# Mutating a nanobody against a Solimonas porin

A lone histidine sat in a loop of the binding site, among glycines, serines, aspartates and aliphatic side chains. The target was a porin family protein from Solimonas, and the binder was a 112-residue nanobody.

Target sequence: MNFLKSGIAAALLVGPCLAFAATPGYLDGYYTADSKLKVHVPGAGSGDDSGDGYGLRVAAPIGDTLFVAAEYQTANLDDSDTDIDQIRAGLGFMMGEQLRFGGLAEYVHLKLDAGGGDSSTPDGYGLHGRIEFAPLPAATLYGQLGYVRVSDHGSADGLEWQVGAAYNFTPMFGAFADYRSTDLKDSDNVDIKLDDVRLGLRWNFGAM

Starting nanobody: EVQLVESGGGLVQAGGSLRLSCVASGITLDKYRTAWYRQPPGNERDWVATIYDVESIYADSVKGRFTVSRDNAKNTLYLQMNSLEPEDTATYYCWDHSYDIWGQGTLVTVSS

The predicted pose of the binder on its target:
């Protein structure tokens, strides 16, 4: 049930090794303050549900330009008591200084688990463009826009975007807030929308 | 032969409850999308409730009173109907997305 404990252990083992050998990366721990799932079925109506949860996100640079990223996120929806778990892992690049731009390609694994043994595990990929702006040395504003495709016994695809801000209280520790919206449509034109408000703390590893 | 068979209909007083069942044979119920519809006497078939993947959605007229669920082990779709009103009188049908197939229906009559 609690996959986070296994994911945390794996992330901790990988993180210290990468920080020891590379330029600074970061590890985020966060609360999903509002996680909403909306489903609209043409000719049959709409439903929505919301909840909260938590997650972990890591990014580790490879040299000056490349980075690897991984994320685990979970939320429980209030009305249906459905768990939504996400595992993402990928490779990206960023270029620039105060204004940075780049991209990310990632594997996406979702698990939707309604109580009583009913579950769905779509997986696929995401391709995103990313921009970051540092209005102050300790602050970063960021945005991401991309395409996500996942499948199980049918497929769904569409746009995903993210906006957020991070602020470092010290070179080692900071906080962030962001919002991610994933808006998918399946082959029968069913609309599936997942929105997450995330608030968290950041550990910049490898900082001296 | 593929078919859906509804059961559990009958006569019930207003305020009462009924649980309808829809058993699939010859196919596995579509885990992705299954639904209940109803046809009131002399009227067109109206949508009642749908399970899409793991989410349930309902028509406004039945929200809070009806609950749809699925038992994958029994290949059965359920509709729990509470606080029934005379306006709920109809023949209730289940529907399966994969085969676009309907059951033959079960009659629910709600008396005053």
């Amino acid at each position: 049930m609690n996959f986070l404990k296994s994911g945390i252990a794996a992330a901790l083992l990988v993180g210290p090794c990468l920080a020891f050998a590379a330029t600074p990366g970061y590890l985020d721990g966060y609360y999903t303050a509002d996680s909403k799932l909306k489903v609209h079925v043409p000719g049959a109506g709409s439903g929505d549900d919301s909840g909260d949860g938590y997650g972990l996100r890591v990014a580790a640079p490879i040299g000056d330009t490349l980075f690897v990223a991984a994320e685990y996120q979970t939320a429980n929806l209030d009305d249906s008591d459905t768990d939504i778990d996400q595992i993402r892992a990928g490779l990206g690049f960023m270029m620039g200084e105060q204004l940075r731009f780049g991209g990310l390609a990632e594997y996406v694994h979702l698990k939707l688990d309604a109580g009583g043994g009913d579950s769905s595990t779509p997986d696929g990929y995401g391709l995103h463009g990313r921009i970051e702006f540092a209005p102050l040395p300790a602050a970063t504003l960021y945005g991401q826009l991309g395409y996500v495709r996942v499948s199980d016994h049918g497929s769904a695809d569409g746009l995903e975007w993210q906006v957020g801000a991070a602020y470092n209280f010290t070179p080692m520790f900071g906080a962030f807030a962001d919002y991610r919206s994933t808006d998918l449509k399946d082959s029968d034109n069913v609309d599936i929308k997942l929105d997450d408000v995330r608030l968290g703390l950041r550990w910049n590893f490898g900082a001296m | 032969e593929v078919q859906l068979v509804e059961s559990g209909g009958g006569l019930v007083q207003a305020g009462g409850s009924l649980r309808l069942s829809c058993v699939a044979s010859g196919i596995t119920l579509d885990k992705y999308r299954t639904a209940w519809y109803r046809q009131p006497p002399g009227n067109e078939r109206d949508w009642v409730a749908t399970i899409y993947d793991v989410e349930s959605i309902y028509a406004d007229s039945v929200k809070g009173r009806f609950t749809v669920s699925r038992d994958n082990a029994k290949n059965t779709l359920y509709l729990q109907m509470n606080s029934l009103e005379p306006e709920d009188t109809a023949t209730y049908y289940c529907w399966d997305h994969s085969y676009d197939i309907w059951g033959q229906g079960t009659l629910v009559t709600v008396s005053s």

Every structure and every change in binding described here came from prediction, not experiment. Residues are numbered sequentially along each chain, not by an antibody scheme. Each variant was built from and compared with the incumbent, the best design so far.

## 1. Isoleucine 57 to phenylalanine

Mutating isoleucine 57 to phenylalanine in CDR2 was predicted to be advantageous, and the variant became the incumbent. Both side chains lay against the target's Ser46 and Gly47, but the ring touched Val39 in place of Val41. Glycine leaves the backbone exposed, which may suit a flat aromatic face.

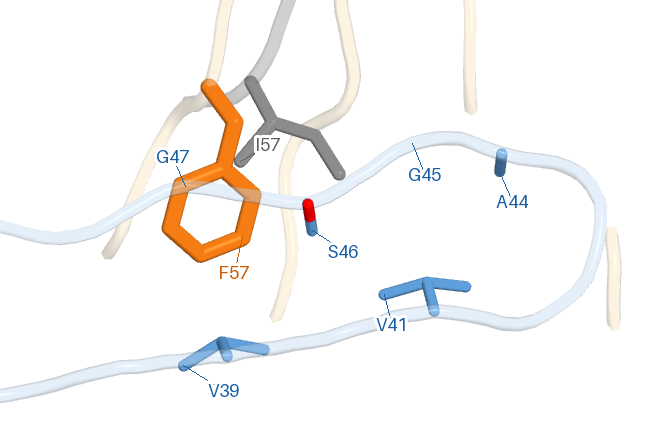
Isoleucine 57 to phenylalanine, with the old side chain gray, the new one orange, and target residues including Val39, Val41, Ser46 and Gly47 blue. Each close-up shows one of several predicted models, with close polar atoms joined by dashes; the text counts only contacts that most of the models share.

## 2. Glutamate 55 to phenylalanine, serine 98 to phenylalanine

Glutamate 55 to phenylalanine (CDR2) with serine 98 to phenylalanine (CDR3) ranked higher, and both were kept. The glutamate had hydrogen-bonded to the target's Ser80 and Thr82 but sat near the like-charged Asp49. Phe55 kept contact with target Leu37 and added Leu112, while Phe98 found no stable partner. Trading repulsion for hydrophobic contact was a plausible cause, though neither mutation was tried alone.

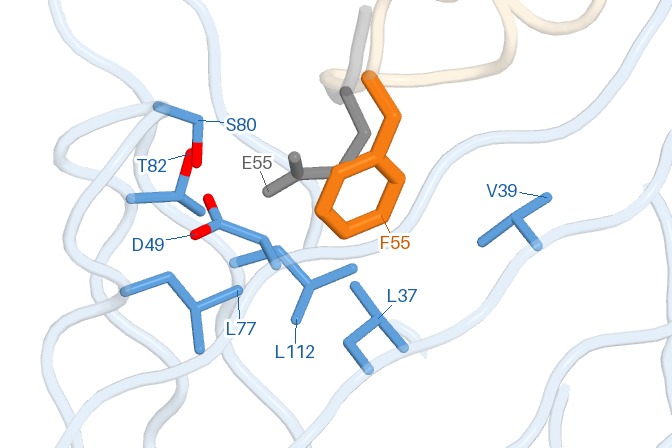
Glutamate 55 to phenylalanine, with target Leu37, Asp49, Ser80, Thr82 and Leu112.

## 3. Lysine 31 to glutamine, valine 54 to serine

Lysine 31 to glutamine (CDR1) with valine 54 to serine (CDR2) ranked lower and was discarded. Gln31 lost the lysine's hydrogen bond to the target's Ser119 backbone and its contact with His153. Ser54 bonded to the backbone of target Ser119 and Ser120 but gave up Ala114 and Asp118. The new hydrogen bonds apparently did not repay the combined losses.

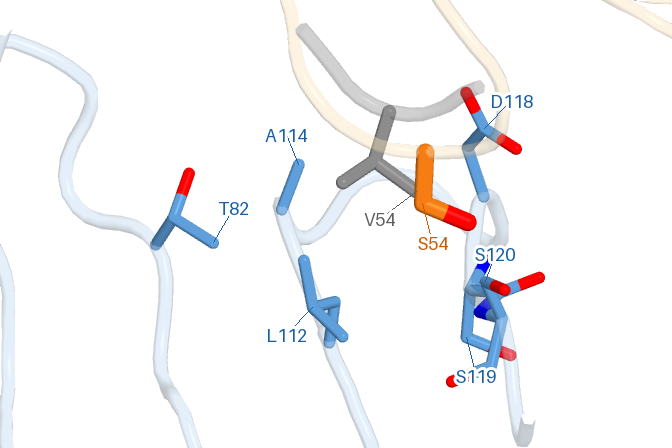
Valine 54 to serine, with target Leu112, Ala114, Asp118, Ser119 and Ser120.

## 4. Histidine 97 to glutamine

Histidine 97 to glutamine in CDR3 was predicted to be tolerated, leaving the incumbent in place. The histidine had hydrogen-bonded to the target's Asp188, whereas glutamine only grazed it and Pro42. That bond therefore seemed to contribute little.

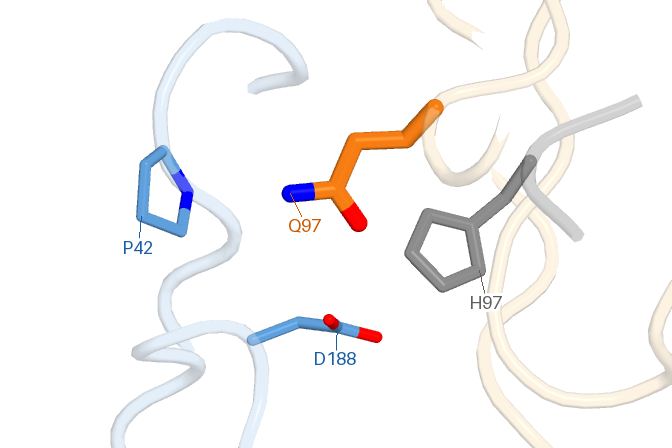
Histidine 97 to glutamine, with target Pro42 and Asp188.

## 5. Phenylalanine 57 to glutamate

Phenylalanine 57 to glutamate was predicted to be severely damaging and was dropped. The ring had rested on the target's Val39, Ser46 and Gly47, but the variant could not be placed reliably, so its contacts were unknown. A carboxylate was probably a poor match for this uncharged patch near target Asp48 and Asp49.

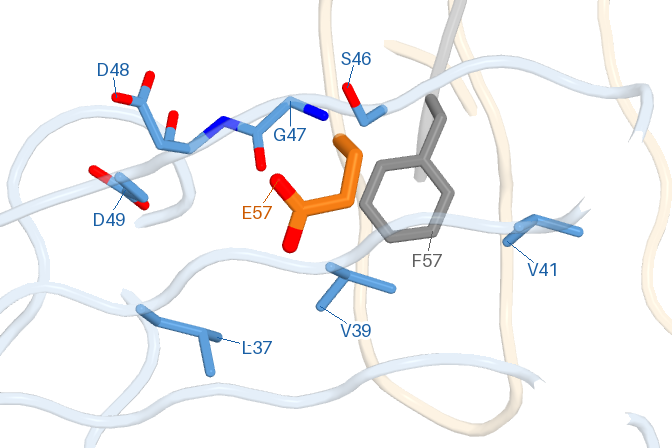
Phenylalanine 57 to glutamate, with target Val39, Ser46, Gly47, Asp48 and Asp49.

## 6. Aspartate 53 to phenylalanine

With aspartate 53 to phenylalanine in CDR2, the design ranked higher and became the incumbent. A hydrogen bond to the target's Ser120 gave way to packing against Thr82 and Leu112. The pose shifted: binder Tyr32 now bonded to Ser120, while binder Trp47 and Thr50 lost their bonds to the target's Ala44 backbone. Covering nonpolar surface probably helped, although the shift complicated that reading.

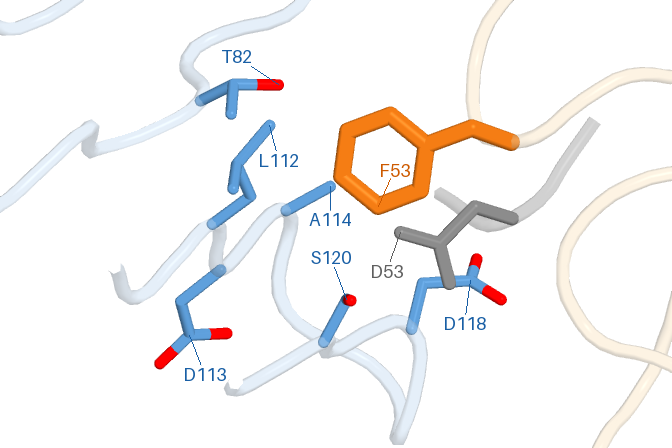
Aspartate 53 to phenylalanine, with target Thr82, Leu112 and Ser120.

## 7. Lysine 31 to serine, phenylalanine 53 to leucine, phenylalanine 98 to valine

Combining lysine 31 to serine, phenylalanine 53 to leucine and phenylalanine 98 to valine ranked lower, and none was kept. Ser31 lost the bond to target Ser119, Leu53 merely brushed Val39 and Leu112, and Val98 retained the contact with His153 that Phe98 had by then acquired. The binder's framework Arg70 and Asn72 also released target Asp118. Smaller side chains may have loosened the fit, but no single one could be blamed.

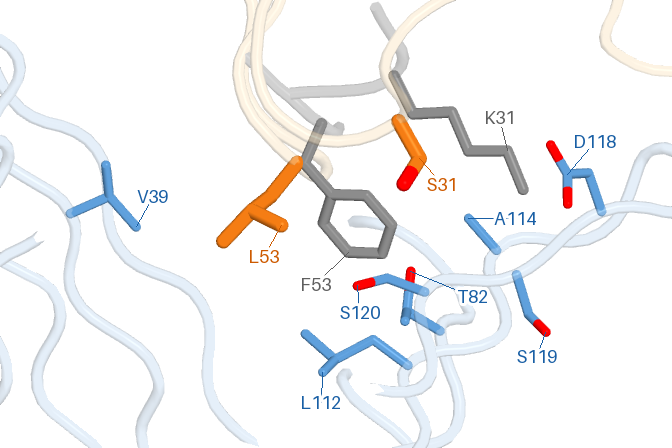
Phenylalanine 53 to leucine and lysine 31 to serine, with target Thr82, Leu112, Ser119 and Ser120.

## 8. Tyrosine 32 to tryptophan

Tyrosine 32 to tryptophan in CDR1 was predicted to be tolerated, and the incumbent stood. Tryptophan preserved the packing and hydrogen bond with the target's Ser120 but lost the bond to Asp152. Either aromatic donor seemed adequate here.

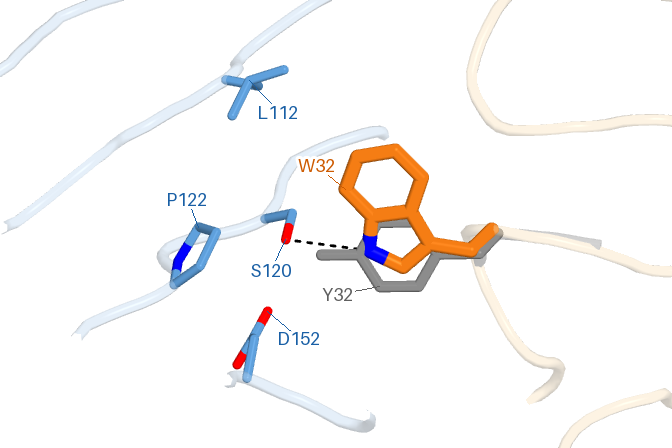
Tyrosine 32 to tryptophan, with target Ser120 and Asp152.

## 9. Tyrosine 52 to phenylalanine, phenylalanine 98 to tryptophan

Tyrosine 52 to phenylalanine (CDR2) with phenylalanine 98 to tryptophan ranked level with the incumbent and was not adopted. Phe52 covered the same target valines, Val39, Val41 and Val190, suggesting that the ring mattered more than the hydroxyl. Trp98 added a hydrogen bond to target His153 and contact with Gly154, without net benefit for the pair.

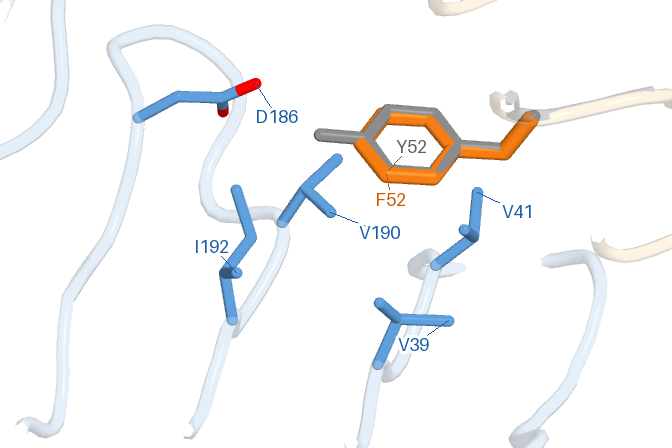
Tyrosine 52 to phenylalanine, with target Val39, Val41 and Val190.

## 10. Arginine 33 to leucine

Arginine 33 to leucine in CDR1 ranked far lower and was rejected. Both residues touched the target's Val41, so the direct contacts did not explain the drop. Elsewhere, gains were mixed with losses, including binder Tyr32's packing against target Ser120. Arginine may have complemented this acidic site or supported neighboring loops.

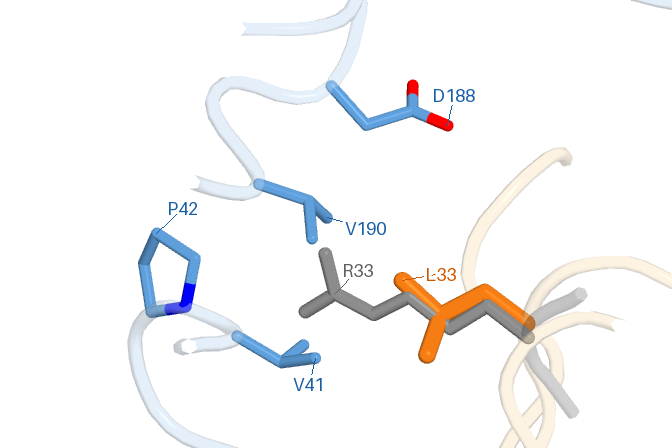
Arginine 33 to leucine, with target Val41, Pro42, Asp188 and Val190.

## 11. Phenylalanine 55 to tyrosine

Phenylalanine 55 to tyrosine was predicted to be damaging, so phenylalanine stayed. Tyrosine still met the target's Leu37, Val39, Gly47 and Asp48 but lost Asp49. Its hydroxyl found no hydrogen-bond partner on the target and may have been costly to shield from water.

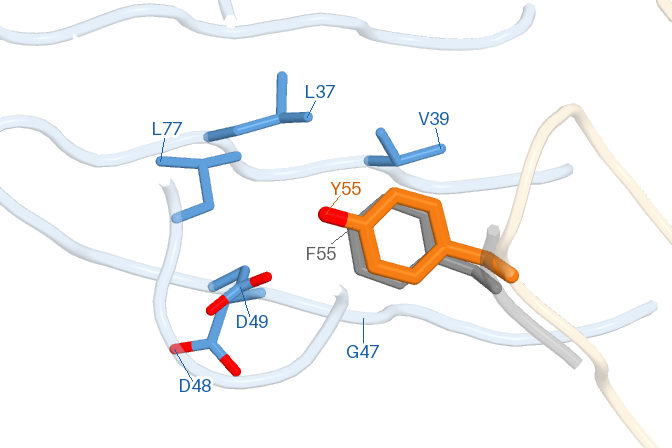
Phenylalanine 55 to tyrosine, with target Leu37, Val39, Gly47, Asp48 and Asp49.

## 12. Lysine 31 to isoleucine, tyrosine 32 to tryptophan, histidine 97 to lysine

Together, lysine 31 to isoleucine, tyrosine 32 to tryptophan and histidine 97 to lysine were predicted to be advantageous, producing a new incumbent. Ile31 exchanged a backbone hydrogen bond for packing against the target's Asp118 and Ser119. Trp32 held target Ser120, and Lys97 replaced histidine's hydrogen bond to Asp188 with a salt bridge. Because Trp32 alone had been neutral, the gain probably involved Ile31, Lys97 or both.

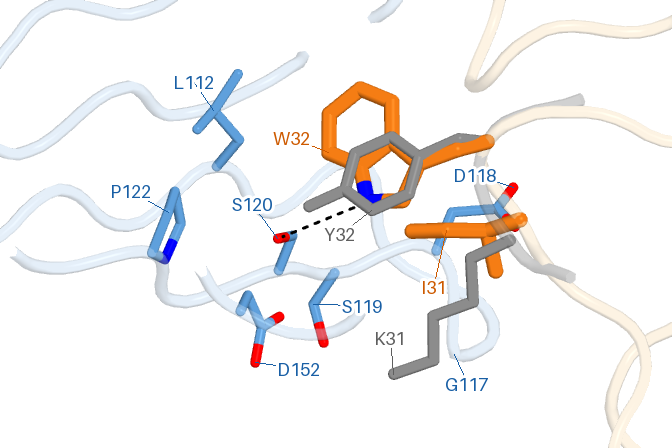
Tyrosine 32 to tryptophan and lysine 31 to isoleucine, with target Asp118, Ser119, Ser120 and Asp152.

## 13. Phenylalanine 55 to leucine, lysine 97 to arginine

Phenylalanine 55 to leucine with lysine 97 to arginine ranked much lower and was set aside. Leu55 no longer reached the target's Leu37, and binder Phe53 lost target Ala114 and Asp118. Arg97 kept the salt bridge to target Asp188, which pointed toward poorer CDR2 packing without clearing the arginine.

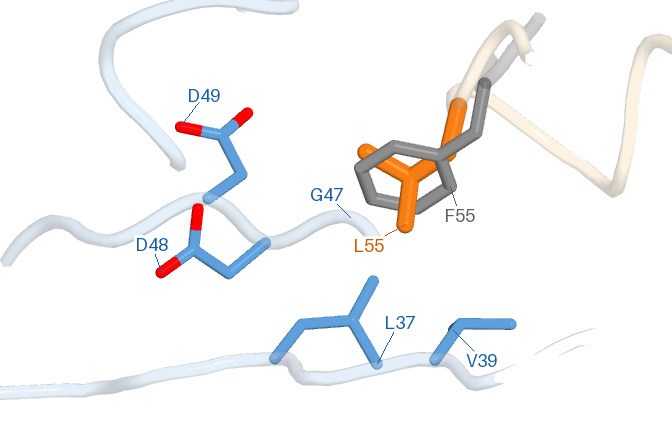
Phenylalanine 55 to leucine, with target Leu37, Val39, Gly47 and Asp48.

## 14. Phenylalanine 57 to asparagine, phenylalanine 98 to glutamine

Phenylalanine 57 to asparagine with phenylalanine 98 to glutamine was predicted to be highly damaging, and neither was retained. Asn57 gained a hydrogen bond to the target's Ser46 backbone but lost Val41, while Gln98 still touched His153. The result echoed glutamate at position 57, although the second mutation may have contributed.

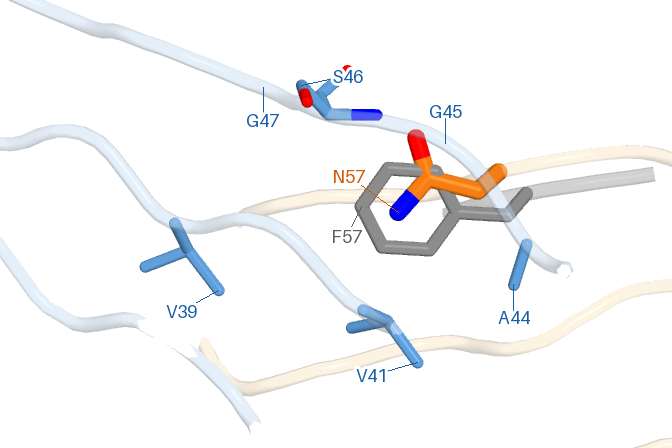
Phenylalanine 57 to asparagine, with target Val41, Ala44, Gly45 and Ser46.

## 15. Arginine 33 to tyrosine, phenylalanine 57 to tyrosine, tyrosine 99 to arginine

The variant carrying arginine 33 to tyrosine, phenylalanine 57 to tyrosine and tyrosine 99 to arginine (CDR3) ranked lower and was discarded. Tyr33 pressed against the target's Val41 and Val190, which arginine had only skimmed. Tyr57 kept the ring's contacts and bonded to the target's Val39 backbone, while Arg99 lost a faint contact with His153. These changes did not readily explain the decline, though binder Asn72 lost its hold on target Gly116 and Gly117.

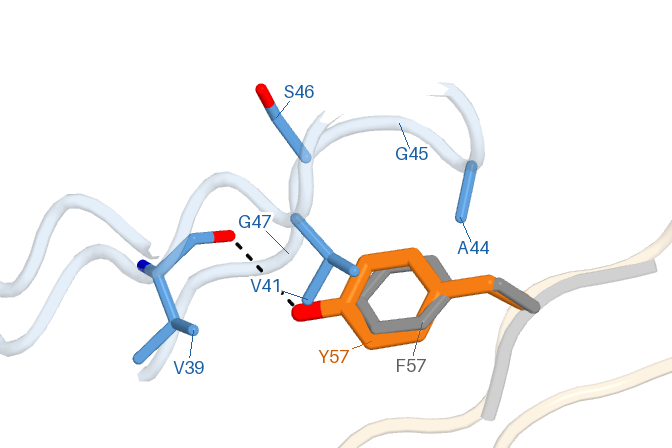
Phenylalanine 57 to tyrosine, with target Val39, Val41, Ala44, Gly45 and Ser46.

## What the target wanted

Variant 12 was the best overall, ranking far higher than the start with a confidently predicted interface. It carried Ile31, Trp32, Phe53, Phe55, Phe57, Lys97 and Phe98.

Final nanobody: EVQLVESGGGLVQAGGSLRLSCVASGITLDIWRTAWYRQPPGNERDWVATIYFVFSFYADSVKGRFTVSRDNAKNTLYLQMNSLEPEDTATYYCWDKFYDIWGQGTLVTVSS

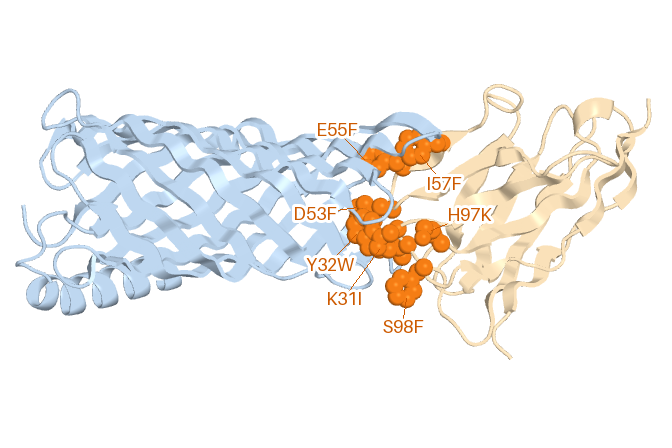
The final complex, with the target pale blue, the binder pale orange, and side chains that differ from the start shown as orange spheres.

Above all, the predictions favored an aromatic CDR2. Binder Phe53 covered target Leu37, Thr82, Leu112 and Ala114; Phe55 covered Leu37, Val39 and Gly47; and Phe57 covered Val41 and the stretch from Ala44 to Ser46. At binder position 52, either tyrosine or phenylalanine appeared to suit the target's valines.

Around this core, the favored design placed Ile31 against target Asp118 and Ser119, an aromatic hydrogen-bond donor at position 32 against Ser120, and Phe98 against His153, though position 98 was never tested alone. Its positive charges met target aspartates, Lys97 pairing with Asp188 and framework Arg70 with Asp118, which binder Asn72 also hydrogen-bonded.

The predictions argued against acidic residues at binder positions 53, 55 and 57, tyrosine at 55, and replacing Arg33. Smaller side chains at 53, 55 and 57 also fared poorly, mostly in combined mutations. Extra hydrogen bonds did not rescue variants that gave up hydrophobic packing.